# Substitutions in a nanobody directed at a DUF2383 protein

The target was a DUF2383 domain-containing protein from Halomonas ilicicola.

Target sequence: MDNPVKDKNYDMISSLYHLAQGSEMSKQYARDAEKEGDNDAVQLFNELQRNYSEFGDKIARLLKERL

Starting nanobody, numbered sequentially: QVQLVESGGGLVQAGGSLRLSCAVSGRTFGILLMGWFRQAPGKEREFVATIPSRGNITLYADSVKGRFTISRDTAKNMVFLQMNSLKIEDTALYYCAVYEEKRDSSTGEYYLYKYWGQGTQVTVSS

Co-folded model of the target and the binder:
Amino acid sequence: MDNPVKDKNYDMISSLYHLAQGSEMSKQYARDAEKEGDNDAVQLFNELQRNYSEFGDKIARLLKERL
Amino acid sequence: QVQLVESGGGLVQAGGSLRLSCAVSGRTFGILLMGWFRQAPGKEREFVATIPSRGNITLYADSVKGRFTISRDTAKNMVFLQMNSLKIEDTALYYCAVYEEKRDSSTGEYYLYKYWGQGTQVTVSS
């Protein structure tokens, strides 16, 4: 039985997907925290959203040269 | 299986606009990344734009950045490419592509399958 060959871009594409998802989810979590009046959690999730987006952009820049 | 059907190609004058659509059907669970590639006569297929299946971290080839915009409609399983300020060098067969994550049930390993549409022709005239 032949094993499938891992795509050369799997690690970067998978990382991009998860970073993009994390950014989207962090926006939602900040809104959930706002509804609870938990300002510290709001600040945390806003920071997470920005960091997910920043790293997603870094992966995307590397992936551009590999697609 | 995943099926991709592109539409929206055609003949357009330089400076004009076109909007390409790609309908994604079949088993769409597990799609991580969607995008557009193009191939001009006598050239290798080249990357144009990608968008993750969730979120909005978009990526563009340098030759199209600022002129093309990729977007998606998750509810309708569609991906779009808005092409503005078209140039003669944008003439190509444009392919929709998706990257689906799969898991080998016997080994537990994850891998990608790439799916391609049949392409839609864009021809830019002077």

All structures were predicted, and each effect came from comparing modelled interfaces rather than from measurement.

## G55S

Were the binder to take on G55S, the predicted result would be a loss of binding. The backbone of G55, in CDR2, had hydrogen-bonded to target E24, whereas the mutant could not be placed reliably. The loop may have needed glycine's small size or backbone freedom.

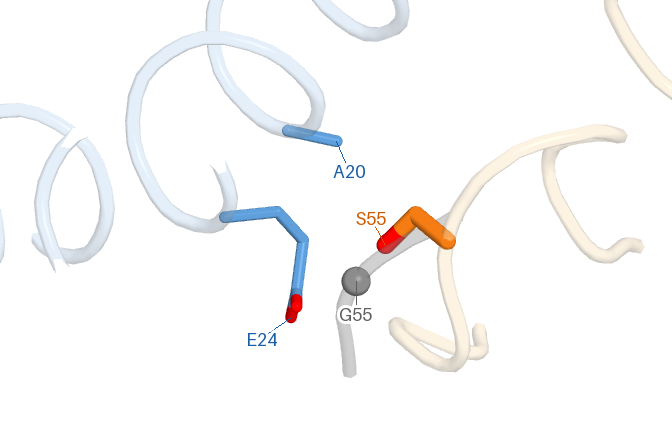
G55S is shown near target A20 and E24, with the old side chain gray, the new one orange and target residues blue. Only one of the repeated predictions is pictured each time, with dashes for its possible hydrogen bonds; only those that persist from model to model count as bonds in the text.

## P52F

When P52F was put into the binder, predicted affinity fell. The CDR2 proline had rested against target L16 and A20, and the mutant's position was uncertain. Phenylalanine probably crowded this helical surface or relaxed a loop that proline had stiffened.

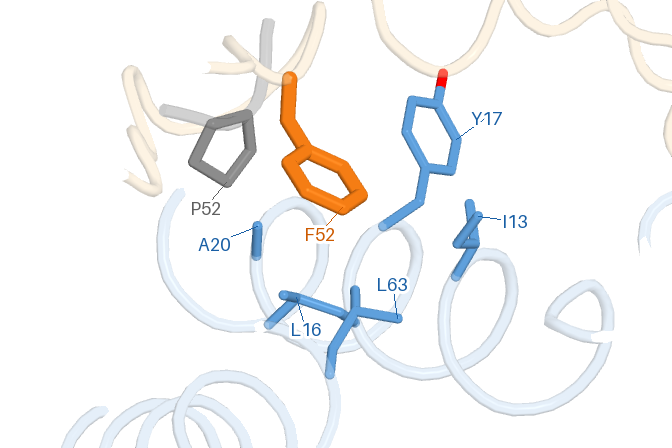
P52F is shown with target I13, L16, Y17, A20 and L63.

## L32F

Introduced into the parent, L32F produced a loss in modelled binding. L32, in CDR1, had lain against target S14 and Y17, but no dependable complex emerged with phenylalanine. Both are hydrophobic, so shape was the likelier difficulty.

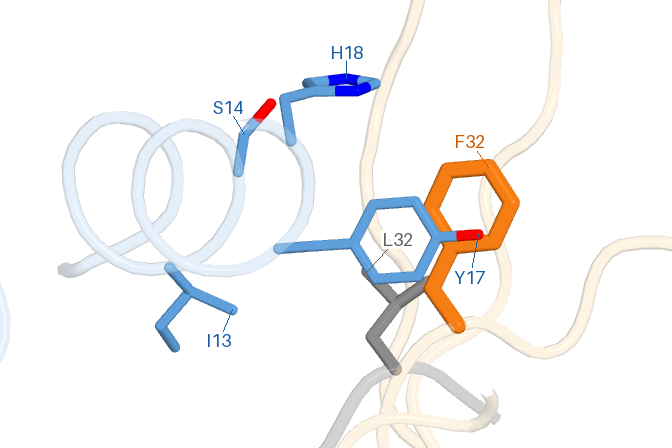
L32F is shown with target I13, S14, Y17 and H18.

## L59I and Y115W

The mutant carrying L59I and Y115W was predicted to bind more tightly and became the parent. In CDR2, isoleucine kept leucine's contacts with target A60, L63 and K64 and also reached L67. Neither residue at 115, in CDR3, touched the target consistently, and binder G55 lost its hydrogen bond. The added hydrophobic contact may have helped, but this mutant could not separate the two substitutions.

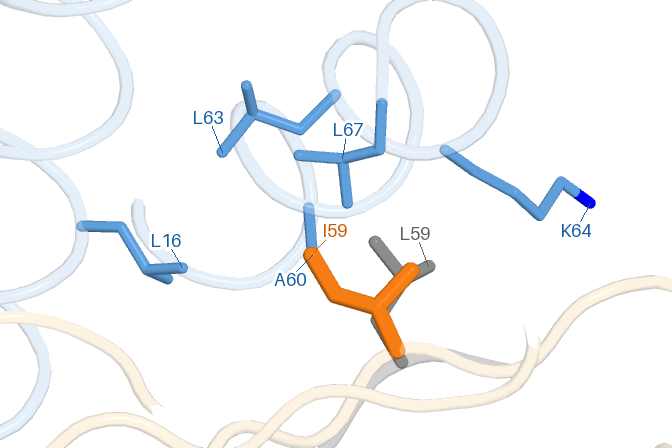
L59I is shown with target L16, A60, L63, K64 and L67.

## I59L and K114V

As far as predicted binding went, I59L with K114V was detrimental. Returning to leucine gave up the contact with target L67. In CDR3, valine settled against target V5, where lysine had only grazed N3 and V5. Either substitution could have caused the loss.

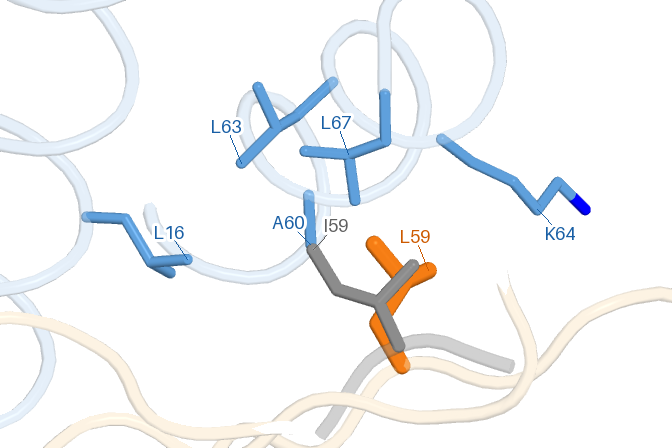
I59L is shown with target L16, A60, L63, K64 and L67.

## L32P and S53N

With L32P and S53N applied, computed binding was greatly reduced. In the parent, L32 covered target I13, S14 and Y17, while S53, in CDR2, merely brushed Y17. The mutant had no trustworthy placement. Proline could have distorted CDR1, though its effect was not separated from that of asparagine.

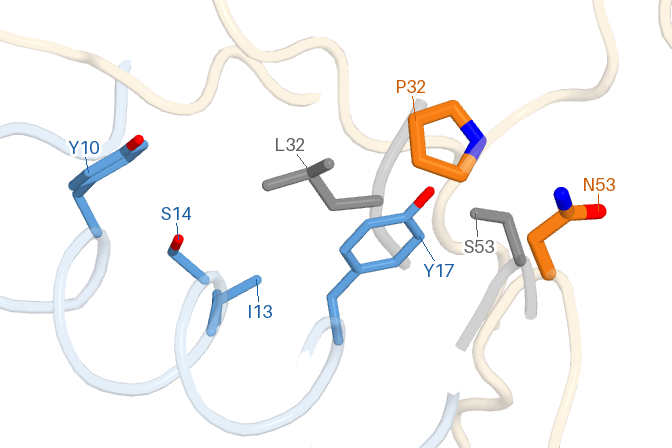
L32P and S53N, overlaid on the parent's pose, are shown with target Y10, I13, S14 and Y17.

## G55I

Were the binder to acquire G55I, a large loss of binding would be expected. Glycine had sat at the edge of contact with target A20 and E24, and the mutant's binding mode was unresolved. As with serine, the result suggested little tolerance for a side chain here.

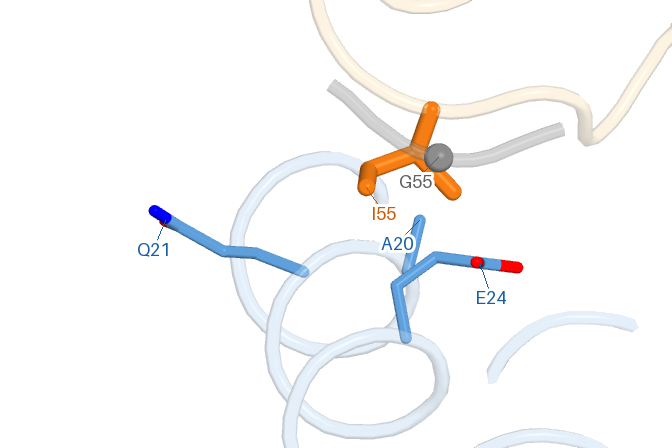
G55I is shown with target A20, Q21 and E24.

## Y111F

When Y111F was made, predicted affinity rose, and the substitution was kept. Both rings at this CDR3 position lay against target K6, so the hydroxyl seemed dispensable. Elsewhere, binder W115 met target N3 and the backbone of binder W116 hydrogen-bonded to it, although binder P52 left target L16. The gain may have come from a better fit along the target's N-terminal loop.

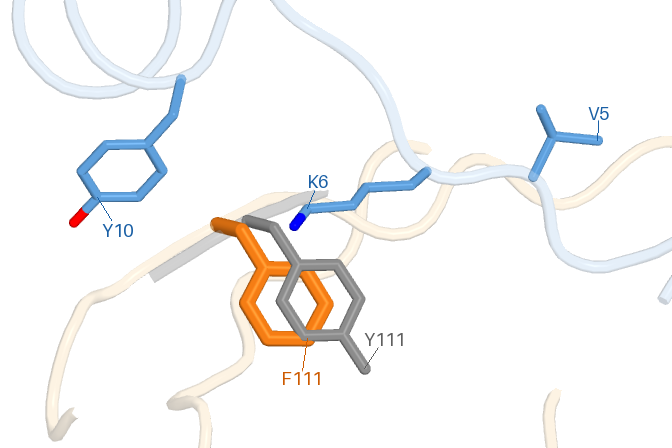
Y111F is shown with target V5, K6 and Y10.

## Y113E

Introduced into the parent, Y113E weakened modelled binding. The CDR3 tyrosine had leaned on target P4, whereas glutamate found no lasting partner. Binder P52 regained target L16, but binder Y99 lost target D7, and two backbone hydrogen bonds disappeared: binder L112 to target D7 and binder K114 to target V5. The ring, better suited to proline than a carboxylate, probably helped align this strand-like pairing.

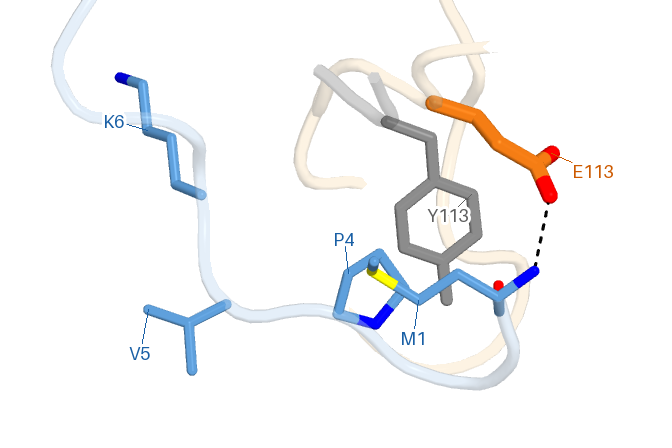
Y113E is shown with target M1, P4, V5 and K6.

## W115Y

The reversion W115Y gave a looser predicted binder than the parent. Tryptophan had by now spanned target N3 and P4, whereas tyrosine touched D2. Binder W116 lost its hydrogen bond to target N3, and binder D62 approached the like-charged target E65. This single substitution supported the larger ring at 115, at least alongside F111.

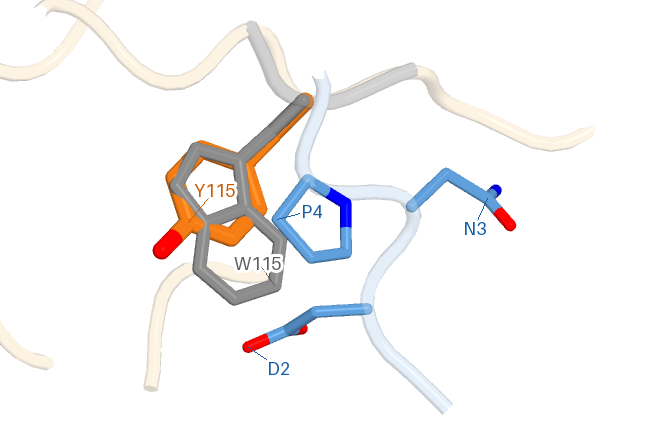
W115Y is shown with target D2, N3 and P4.

## S53V and G55K

For modelled binding, S53V with G55K was strongly detrimental. The original residues had made only glancing contacts, S53 with target Y17 and G55 with target A20 and E24, yet the mutant could not be positioned with confidence. Losing glycine was a plausible cause, given the earlier mutants, but valine may have contributed.

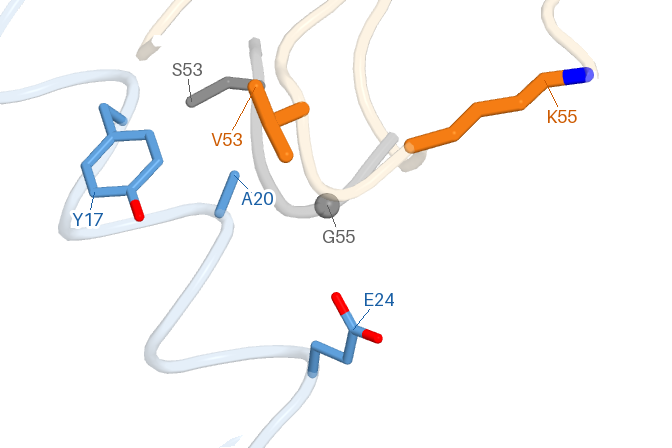
S53V and G55K are shown with target Y17, A20 and E24.

## Y110S

With Y110S applied, predicted binding was reduced. Serine at this CDR3 position still touched target Y10, though with much less surface to offer than tyrosine. The backbone bonds to target V5 and D7 were lost, as was the contact of binder Y99 with D7. The ring may have steadied the neighbouring stretch of CDR3.

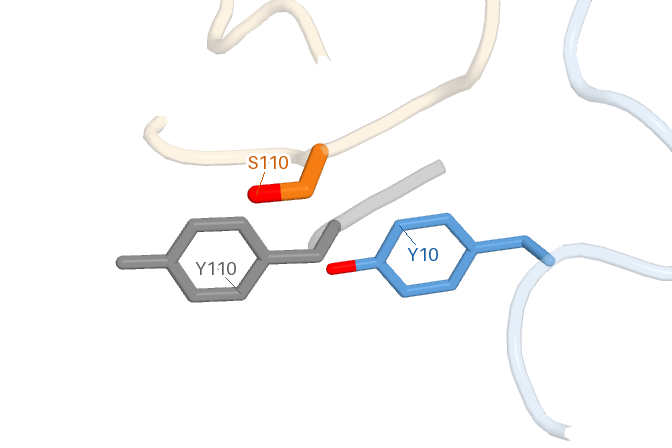
Y110S is shown with target Y10.

## S53Y

Were S53Y adopted, binding would be expected to weaken. Tyrosine, like serine, only skimmed target Y17, so its bulk added little. The distant backbone bonds to target V5 and D7 were again lost, and binder D62 neared target E65. The local contacts did not explain these shifts.

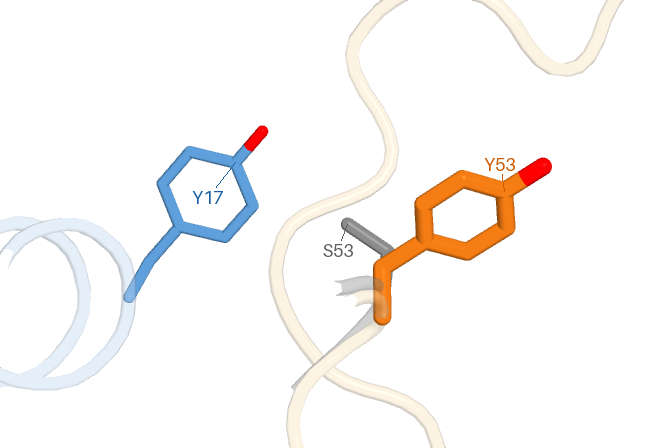
S53Y is shown with target Y17.

## K114Y

When K114Y was put into the binder, computed affinity fell. The lysine's backbone had hydrogen-bonded to that of target V5, whereas tyrosine just reached target D7. Since the lost bond involved only main-chain atoms, the new side chain presumably displaced the backbone.

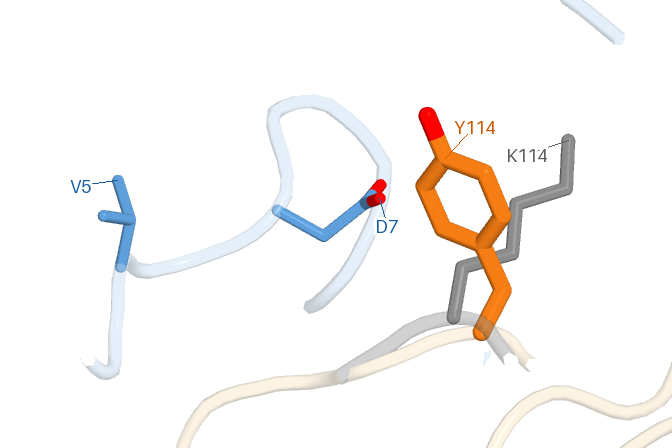
K114Y is shown with target V5 and D7.

## Y99L and Y110F

Introduced together, Y99L and Y110F produced a large loss in predicted binding. Y99, in CDR3, had touched target D7 and I13, but leucine kept only a faint contact with I13. F110 still lay against target Y10. Binder F111 moved from target K6 to P4, binder Y113 left P4, and binder L112 lost its backbone bond. Shortening residue 99 may have let the loop slip, though neither substitution was tested alone.

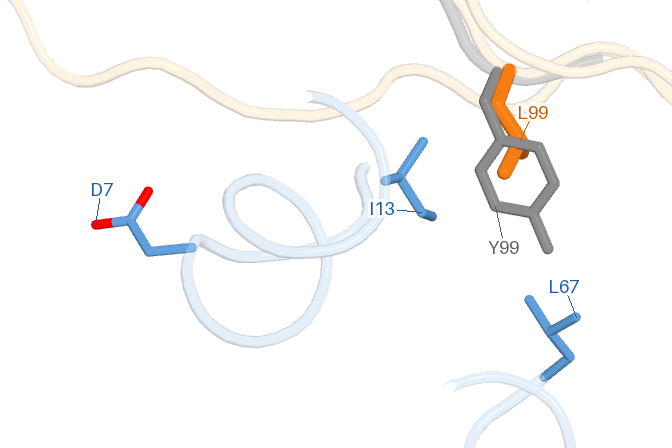
Y99L is shown with target D7, I13 and L67.

## L112R

The L112R mutant was modelled as a far looser binder than the parent. Leucine had nestled against target Y10 and I13 while its backbone bonded to target D7. With arginine, no reliable arrangement was found. A long, charged side chain probably suited this hydrophobic patch poorly, despite the nearby aspartate.

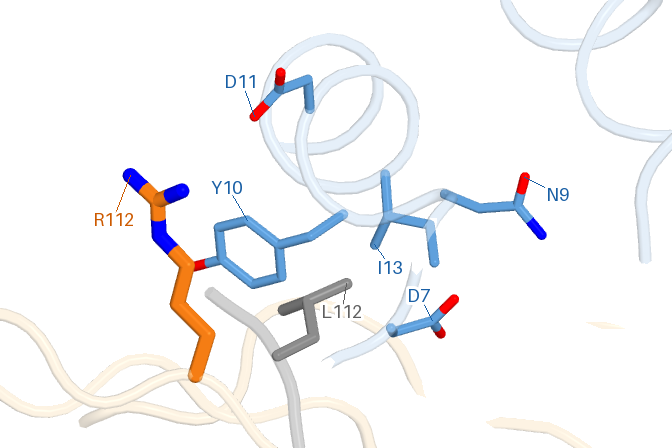
L112R is shown with target D7, N9, Y10, D11 and I13.

## L112I

As far as predicted binding went, L112I was beneficial, and it was carried forward. Isoleucine preserved the backbone bond and the contacts with target Y10 and I13, and also fitted against target D7. Binder F37 and Y99 both gained contact with target L67. Branching at the beta carbon favours an extended backbone, which may have suited the pairing while keeping the site hydrophobic.

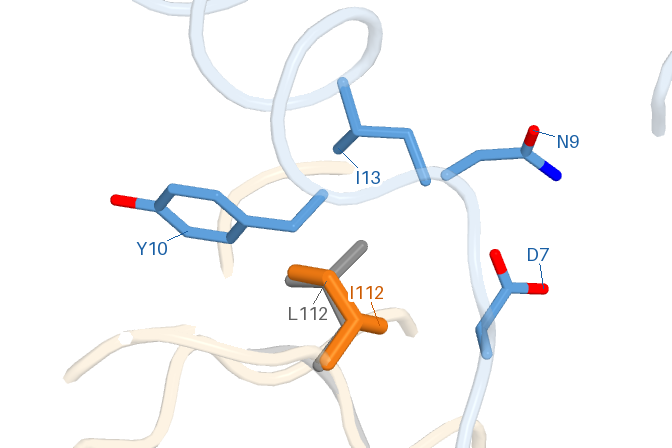
L112I is shown with target D7, N9, Y10 and I13.

## R54V

With R54V applied, modelled binding was sharply reduced. Valine at this CDR2 position touched target Y17 and Q21, as arginine had. Binder L33 gained target L16, but binder Y113 lost target K6 and binder W116 lost its hydrogen bond to target N3. The local contacts offered no clear reason for so large a drop.

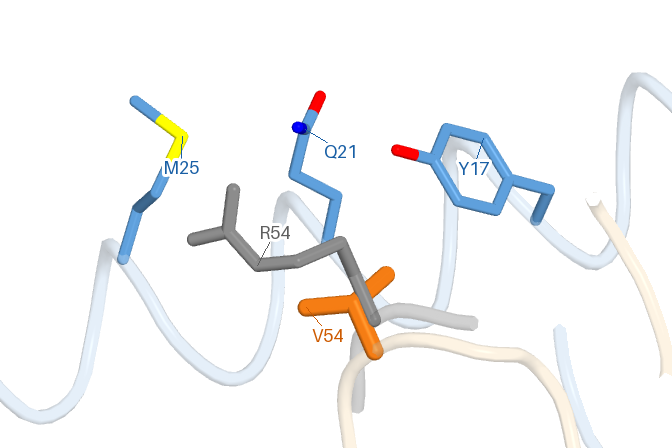
R54V is shown with target Y17, Q21 and M25.

## R54V and I59Q

Were the binder to take on both R54V and I59Q, the predicted result would be improved binding, and this mutant replaced the parent. Valine now reached target A20 as well as Y17 and Q21. Glutamine kept target A60 and K64 but exchanged L63 for R61. Binder I57 gained target D57, and the backbone of binder Y60 hydrogen-bonded to target K64.

Because R54V alone had fared badly, I59Q made the difference in this background. Its polar amide may have suited the charged side of the helix and let CDR2 resettle. Whether it would have helped without valine remained untested.

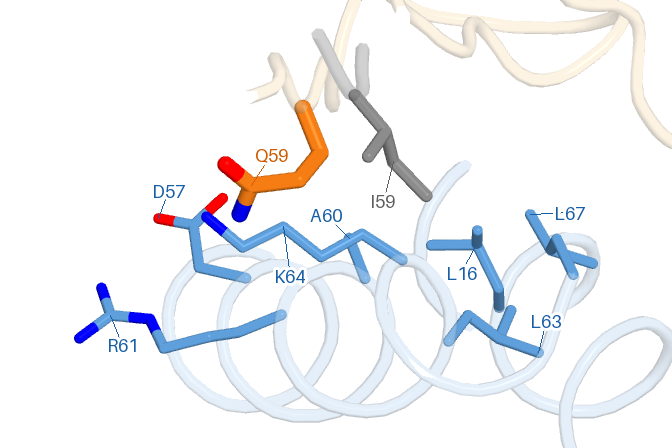
I59Q is shown with target L16, D57, A60, R61, L63, K64 and L67.

## What the target wants from a binder

The best design carried R54V, L59Q, Y111F, L112I and Y115W. It had a confidently modelled interface and was predicted to bind far better than the starting nanobody.

Final sequence: QVQLVESGGGLVQAGGSLRLSCAVSGRTFGILLMGWFRQAPGKEREFVATIPSVGNITQYADSVKGRFTISRDTAKNMVFLQMNSLKIEDTALYYCAVYEEKRDSSTGEYFIYKWWGQGTQVTVSS

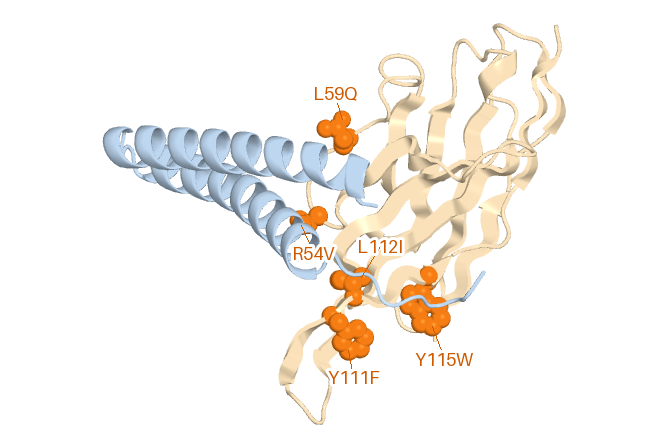
The final complex is shown with the target pale blue, the binder pale orange and the substituted side chains as orange spheres.

Along the target's N-terminal loop, the predictions favoured backbone pairing of binder 112 and 114 with target D7 and V5. They preferred hydrophobic isoleucine at 112, facing target Y10 and I13, and lysine over tyrosine at 114. Aromatic binder residues surrounded this pairing: Y110 on target Y10, F111 on K6, Y113 and W115 on P4, and Y99 on D7, I13 and L67.

On the helix running from target I13 to Q21, the predictions favoured leucine at binder 32, proline at 52, serine at 53 and glycine at 55. Valine at 54 was favoured only together with glutamine at 59, which faced target A60, R61 and K64. Binder framework residues F37 and F47 covered target L67, and binder D62 formed a salt bridge with target K64.

The predictions argued against any of the tested side chains at binder 55, bulky rings at 32, 52 or 53, charge at 112 or 113, and shrinking the aromatic residues at 110 or 115.